Designing a minibinder against a peptidase M41 domain-containing protein

The target is a peptidase M41 domain-containing protein from Mycobacteriaceae.

Target sequence: MAAQLRTDAAEQDRLASAFHEAGHAVAAVVLGGRIHQAVLDTGPARTEYDEPPSSAVGPIAYAGPWCEARALARLAGRYTAPGPRDMQHVLPTNCADWKILIATGGPEAAHGVVPILERCWPAVLTVAGKLFTTGTAGHRDVCAALHLTDDGGPGSVELACIRSGLRAVS

Starting binder sequence: MRDFPPIDADDLYTQPYTPEERALLAELERAFRDLGFSRTIARFFLVLPVDAGRDLAFTARFVDLQRELAR

Predicted structure:
């Protein structure tokens, strides 16, 4: 019993970290950026991406914790949107994402990314699954999960359609 | 040999599954367990259809990806 619970907790922590990094990766690509990699197993969990436009910095930083909070809610059998307590759990004031959010106008200023993440949730699941299983995901993995026919980037019409709500991701 | 309890996928949705959907869910859970996934992780990924609008093709694609990665 106790050993099984610790094993389950470690797996759930890994899954939560996978969703955190998948959230950053999907948000970065949808907002027109390029990721170099998202990783879980080599050093600290992280998503490495090219410098985004200043308006995307906060949204990308918010996307990681938000996707983690949603995954944790799902693990607990809850299907409501993450609430303030859920977000406080995944955004402690000493974490790098919180520091970025405070420097860019606070988490409320980044809430515009949430409808994008909801439309892209299947892509977040796909990228998180690859991260959970292999420990790494790249730019092409995110583009494939979004069903893009291009390589993304600031001029992508497909990404503009996703950002505006004209296109959902399945 | 692994001994899966019967899948009760109705707990994951407000709508009942068809017999074909139940057979697919049973196959997907078996595949997860054969790959070494714990019951908790296997069950988590079986709720993907709820998040993706009951899209079991999504769950099947995820299982196929895990099989390829294991090779």
């Amino acid at each position: 019993m106790a050993a099984q619970l610790r094993t389950d907790a470690a797996e759930q922590d890994r899954l939560a970290s996978a969703f955190h990094e998948a959230g950053h990766a999907v948000a970065a690509v949808v907002l027109g950026g390029r990721i170099h990699q998202a990783v879980l197993d080599t050093g600290p969990a992280r998503t490495e991406y090219d410098e985004p436009p200043s308006s995307a910095v906060g949204p990308i930083a918010y996307a990681g914790p938000w996707c983690e909070a949603r995954a944790l809610a799902r693990l607990a059998g809850r299907y409501t949107a993450p609430g303030p307590r859920d977000m406080q759990h995944v955004l402690p004031t000493n974490c790098a994402d919180w520091k970025i959010l405070i420097a860019t106008g606070g988490p409320e200023a980044a809430h515009g990314v949430v409808p994008i993440l909801e439309r892209c949730w299947p892509a977040v699941l796909t990228v998180a699954g690859k991260l959970f299983t292999t420990g790494t995901a790249g730019h092409r993995d995110v583009c494939a999960a979004l069903h893009l026919t291009d390589d993304g980037g600031p001029g992508s019409v497909e990404l503009a359609c996703i950002r505006s709500g004209l296109r959902a991701v399945s | 040999m692994r001994d899966f309890p019967p899948i009760d996928a109705d707990d994951l949705y407000t709508q009942p599954y068809t017999p074909e959907e139940r057979a697919l869910l049973a196959e997907l859970e078996r595949a997860f367990r054969d790959l070494g996934f714990s019951r908790t992780i296997a069950r988590f990924f079986l709720v993907l259809p709820v998040d993706a609008g009951r899209d079991l093709a999504f769950t099947a694609r995820f299982v196929d990806l895990q099989r390829e990665l294991a090779r």

Every structure and binding outcome here is a computational prediction, with no experimental measurement behind it.

1. Problem: With the starting design as the reference, what do F44Y and P49L, both in the binder's third helix, do to predicted binding? Solution: The pair is computed to be strongly favorable and becomes the reference. F44 lies against target L15, F19, R74 and L75. Y44 keeps L15 and L75, and both packs against and hydrogen bonds to target Q12. Where P49 has no lasting contact, L49 reaches target L125, and leucine also suits a helix better than proline. The binder shifts, bringing its F4 onto target Q12 and L72 and its F45 onto G129, while binder T40 leaves Q12 and L69 leaves T133. Either mutation, or both, may drive the gain.

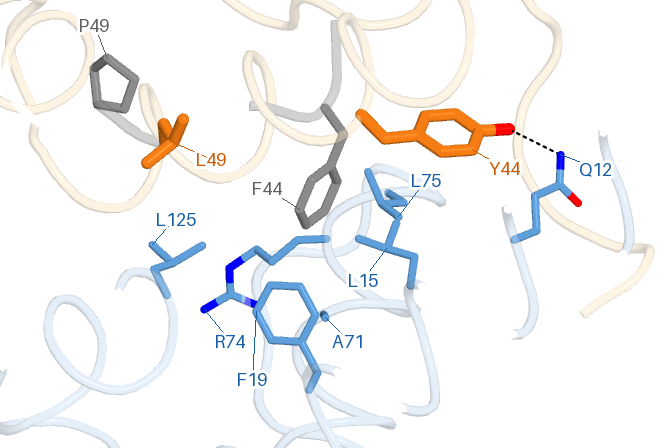
F44Y and P49L near target Q12, L15, F19, R74, L75 and L125, with old side chains in gray, new ones in orange and target residues in blue. Throughout, dashed lines are the polar contacts of just the one model drawn; the text goes by what most predictions agree on, which may be fewer bonds.

2. Problem: What if I41M joins Y44F, which restores the original phenylalanine in the third helix? Solution: This combination is computed to be unfavorable, so the reference stands. M41 keeps the contacts of I41 with target E11, L15 and F132 and adds Q12. F44 packs where Y44 does but lacks the hydroxyl to bond to Q12. The cost could come from that missing bond or from trading a branched side chain for a more flexible one.

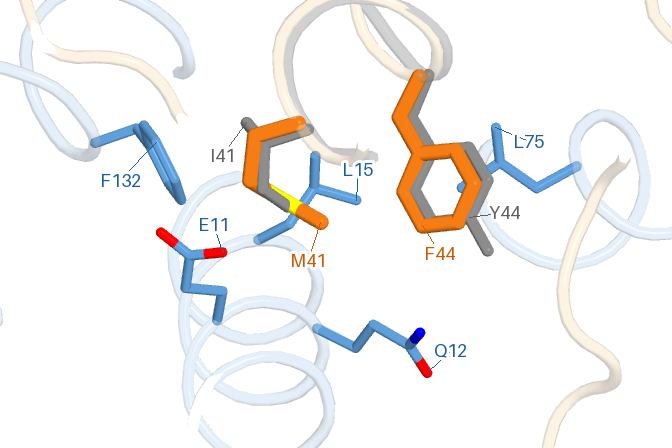
I41M and Y44F with target E11, Q12, L15, L75 and F132.

3. Problem: How does the third helix take L48M, one hydrophobic residue for another? Solution: The mutation is computed to be highly unfavorable and is dropped. L48 sits among target F19, A71, R74 and L75, whereas the methionine variant cannot be placed reliably on the target. This largely nonpolar patch seems to care about shape, and the compact fork of leucine may fill it better than an unbranched chain.

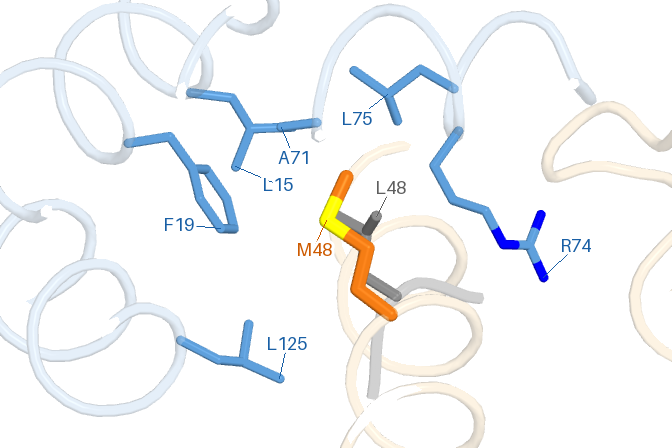
L48M with target L15, F19, A71, R74, L75 and L125.

4. Problem: What follows from F37L, in the loop before the third helix, together with Q66R in the fourth? Solution: They are computed to be strongly unfavorable, and neither is kept. In the reference, F37 rests on target F132 and Q66 hydrogen bonds to target T133. The variant has no dependable binding pose. Removing an aromatic ring and replacing a neutral amide with a long cation are both plausible causes, which this trial cannot separate.

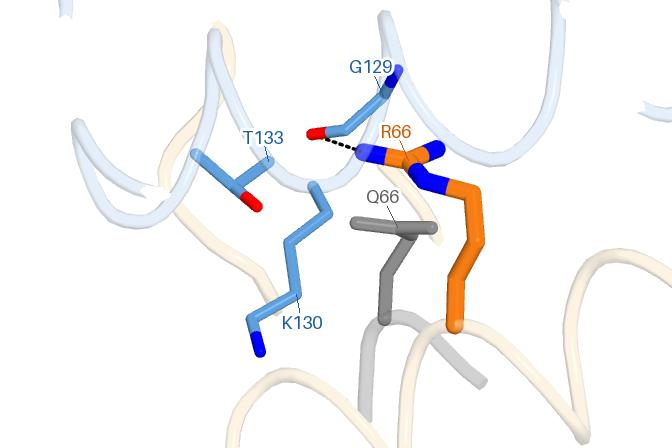
Q66R with target G129, K130 and T133.

5. Problem: How does the binder fare with M1L at its N-terminus and L69K in its fourth helix? Solution: An unfavorable change is computed, leaving the reference in place. Binder M1 only brushes target D13, E68 and H89, and L1 holds no steady contact. L69 packs against target K130 and T134, but K69 merely grazes T134. Binder F45 gains target F19 and Q66 bonds to the backbone of K130, evidently without making up the difference. Swapping leucine for a positive charge near a target lysine is a reasonable suspect, though M1L may contribute.

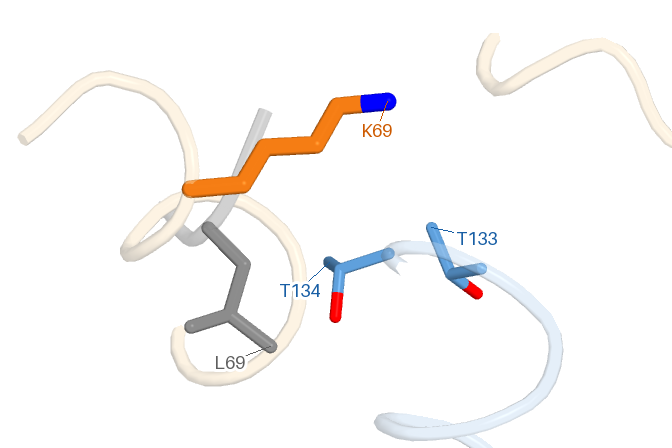
L69K with target T133 and T134, the old binder laid onto the new pose.

6. Problem: What happens with Y44R in the third helix and F58M in the fourth? Solution: The result is computed to be very unfavorable, and both mutations are discarded. Y44 bonds to target Q12 and covers L15 and L75, while F58 lies on target P122. With both rings gone, no convincing complex is predicted. Arginine would bring charge to a pair of leucines, and methionine lacks the flat face that stacks well on proline, so either could be responsible.

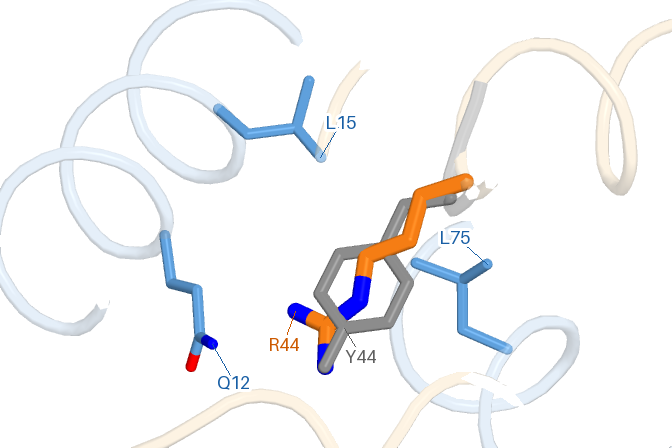
Y44R with target Q12, L15 and L75.

7. Problem: What comes of T14S in the first helix combined with V47G in the third? Solution: These mutations are computed to be strongly unfavorable and are left behind. T14 has no persistent target contact, while V47 packs against target L75. The variant's position on the target is uncertain. Glycine removes a nonpolar side chain and tends to loosen helices, making V47G the likelier cause, although an effect of T14S on the fold cannot be excluded.

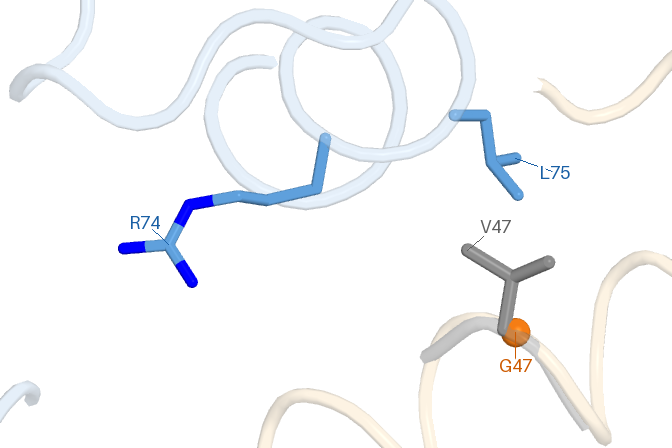
V47G with target R74 and L75.

8. Problem: What does adding a hydroxyl through F62Y do in the fourth helix? Solution: It is computed to be unfavorable, so F62 stays. Phenylalanine packs on target T126 and G129. Tyrosine packs on L125 and T126 and hydrogen bonds to the backbone of L125 and G129. Those bonds may not repay the cost of taking a hydroxyl out of water, particularly against a target helix whose backbone already has bonding partners.

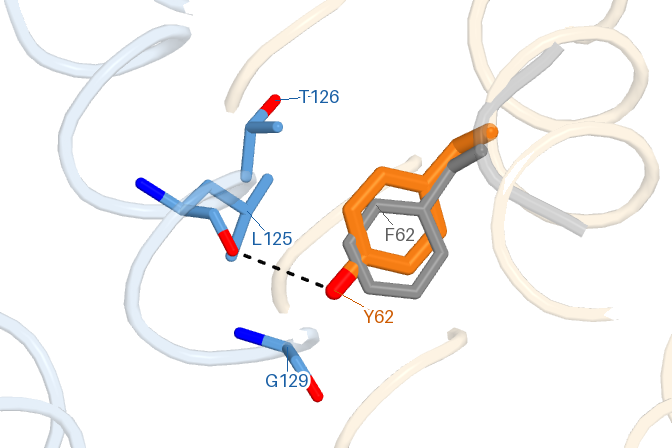
F62Y with target L125, T126 and G129.

9. Problem: What is the effect of Q66K alone, in the fourth helix? Solution: A large unfavorable effect is computed, and the reference is retained. Q66 hydrogen bonds to target T133, but with lysine there the binder finds no trustworthy pose. Glutamine can both donate and accept hydrogen bonds, whereas lysine only donates and brings a positive charge near target K130. The same reasoning would fit arginine in trial 4, although F37L accompanies it there.

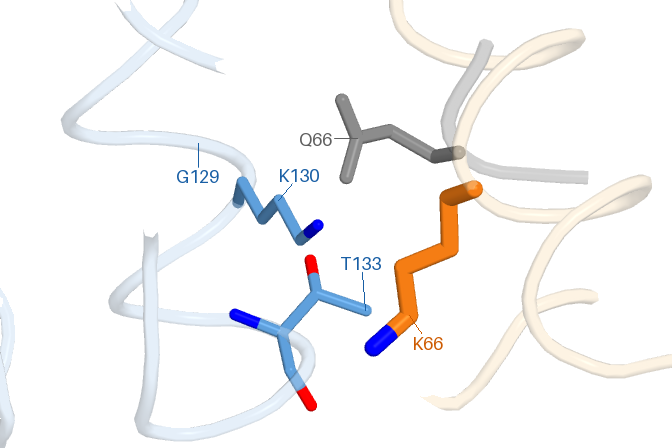
Q66K with target G129, K130 and T133, the variant laid onto the earlier design's pose.

10. Problem: How does F45S in the third helix change the prediction? Solution: Serine is computed to be unfavorable and is not adopted. F45 spans target L15, G129 and F132, while S45 keeps no stable contact. Binder I41 picks up target Q12, but a small polar residue probably leaves uncovered the hydrophobic surface that the ring buries.

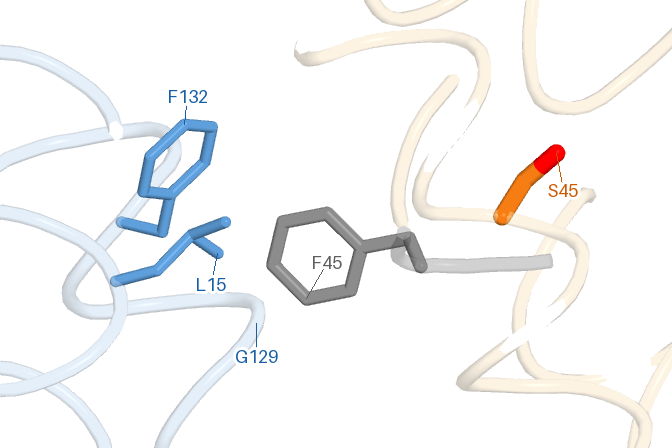
F45S with target L15, G129 and F132.

11. Problem: What if Y44V and L48F redistribute bulk along the third helix? Solution: The exchange is computed to be unfavorable, and the reference holds. V44 retains target L75 but loses Q12 and L15. F48 keeps the partners of L48 and adds target L125. The binder shifts, so that its F58 meets target S170, its V47 leaves L75 and its Q66 loses the bond to T133. The larger ring may displace the helix, or valine may cover too little of the target.

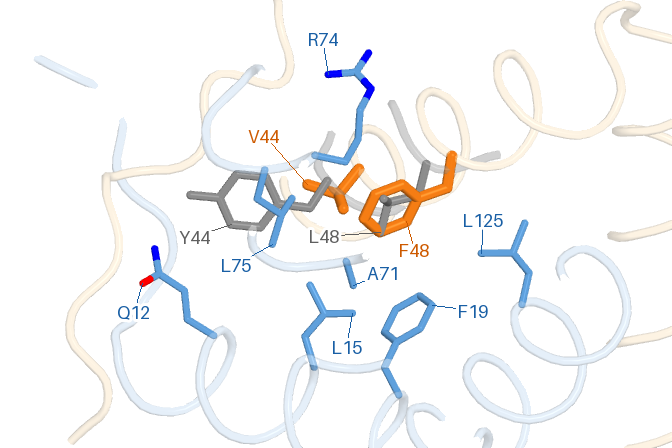
L48F and Y44V with target Q12, L15, F19, A71, R74, L75 and L125.

12. Problem: What does A9G do in the binder's N-terminal loop? Solution: This mutation is computed to be strongly favorable, and the variant becomes the reference. Neither alanine nor glycine here makes steady contact with the target. Elsewhere, binder V47 gains target R74, D51 stops packing on target Y79, and Y44 loses its hydrogen bond to target Q12, which therefore looks dispensable. These contacts do not explain the gain. Glycine may let the loop adopt a more comfortable backbone conformation.

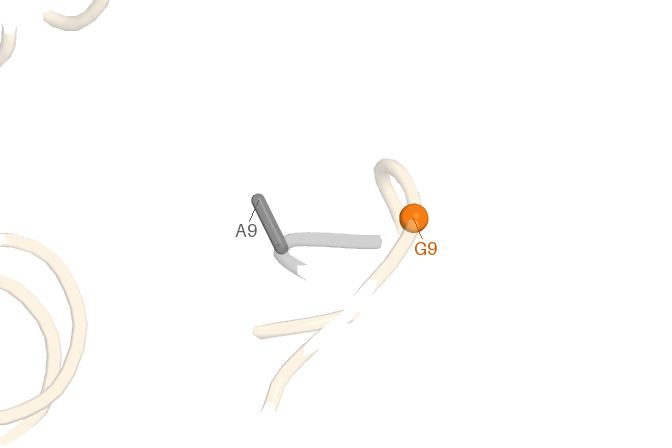
A9G, with no target residue close enough to be drawn.

13. Problem: What results from F37Y, in the loop before the third helix, with L46F in that helix? Solution: Together they are computed to be favorable and are carried forward as the reference. F37 packs only on target F132. Y37 packs on F132 and T133 and hydrogen bonds to the backbone of both, perhaps because backbone groups are more available at the end of a target helix. Binder F32 and L35 also settle onto T133, F32 reaches F132, and V47 and L48 leave target R74. Position 46 has no steady target contact with either residue. Tyrosine offers the more visible explanation, but F46 could help through the fold.

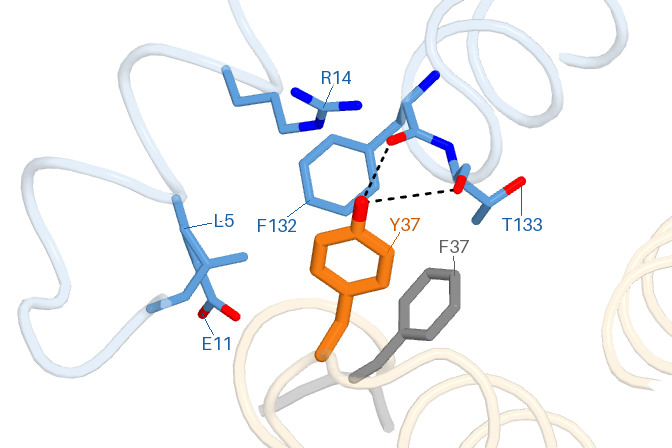
F37Y with target L5, E11, R14, F132 and T133.

14. Problem: How do the loop mutations F4K and G36M compare with the reference? Solution: They are computed to be roughly neutral and are not kept. F4 packs on target Q12, L15, L72 and L75, all of which K4 gives up. Position 36 goes from grazing target M1 to grazing E11. Binder R2 loses its salt bridges to target D13 and E68, and F32 leaves T133, while Y37 gains target E11 and R14 and L69 gains T133. Either the gains offset the losses, or the N-terminal contacts matter less than they appear to.

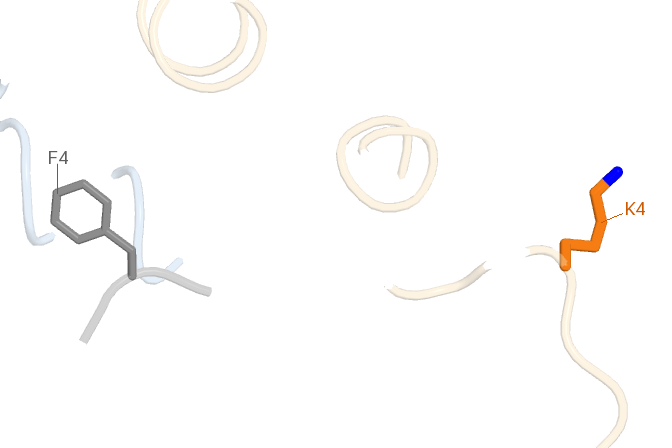
F4K, with the old binder laid onto the new pose and no target residue close enough to be drawn.

15. Problem: What does L65R do in the fourth helix? Solution: Its effect is computed to be about neutral, so the reference is unchanged. L65 makes only glancing contact with target T126, and R65 sits near the like charge of target K130. Binder Y37 loses its backbone bonds to F132 and T133 but gains target E11 and R14, while Q66 gains G129 and F32 leaves T133. This position may be exposed enough for water to soften the repulsion.

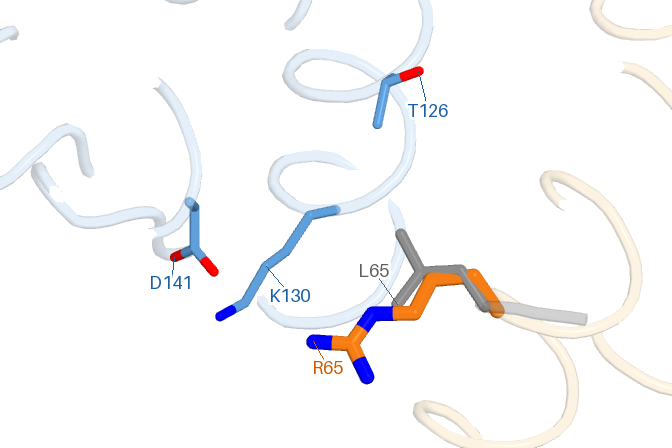
L65R with target T126, K130 and D141.

The best design overall comes from trial 13. It carries F44Y, P49L, A9G, F37Y and L46F, has a confidently modelled interface, and is computed to be far more favorable than the start.

Final binder sequence: MRDFPPIDGDDLYTQPYTPEERALLAELERAFRDLGYSRTIARYFFVLLVDAGRDLAFTARFVDLQRELAR

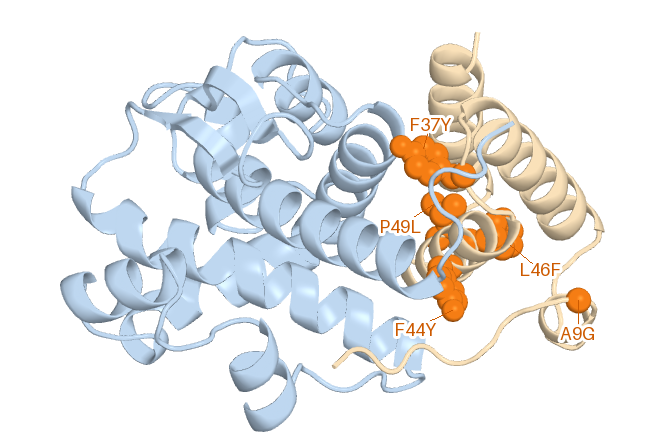
The whole final complex, with the target in pale blue, the binder in pale orange and side chains that differ from the start as orange spheres.

The predictions favor a hydrophobic third helix laid across target L15, F19, L75, L125 and F132. Single mutations support an aromatic ring at binder position 45 and leucine at 48. I41, Y44, V47 and L49 complete this face, though their evidence comes from paired mutations. Beside it, binder D51 forms salt bridges with target R70 and R74.

Along the target helix from P122 to T134, the predictions prefer phenylalanine at binder position 62 and neutral glutamine at 66, with F58 and L69 as nonpolar flanks. Tyrosine at 37, introduced with F46, bonds to the backbone near that helix's end. Away from the contacts, glycine is favored at position 9, while positions 4, 36 and 65 appear more tolerant.

The changes to avoid, by these predictions, are methionine at 48, serine at 45, tyrosine at 62 and positive charge at 66. Charge at 44 or 69 and glycine at 47 are also suspect. An added hydrogen bond is no guarantee of better predicted binding, and close nonpolar fit appears to be the safer guide on this target.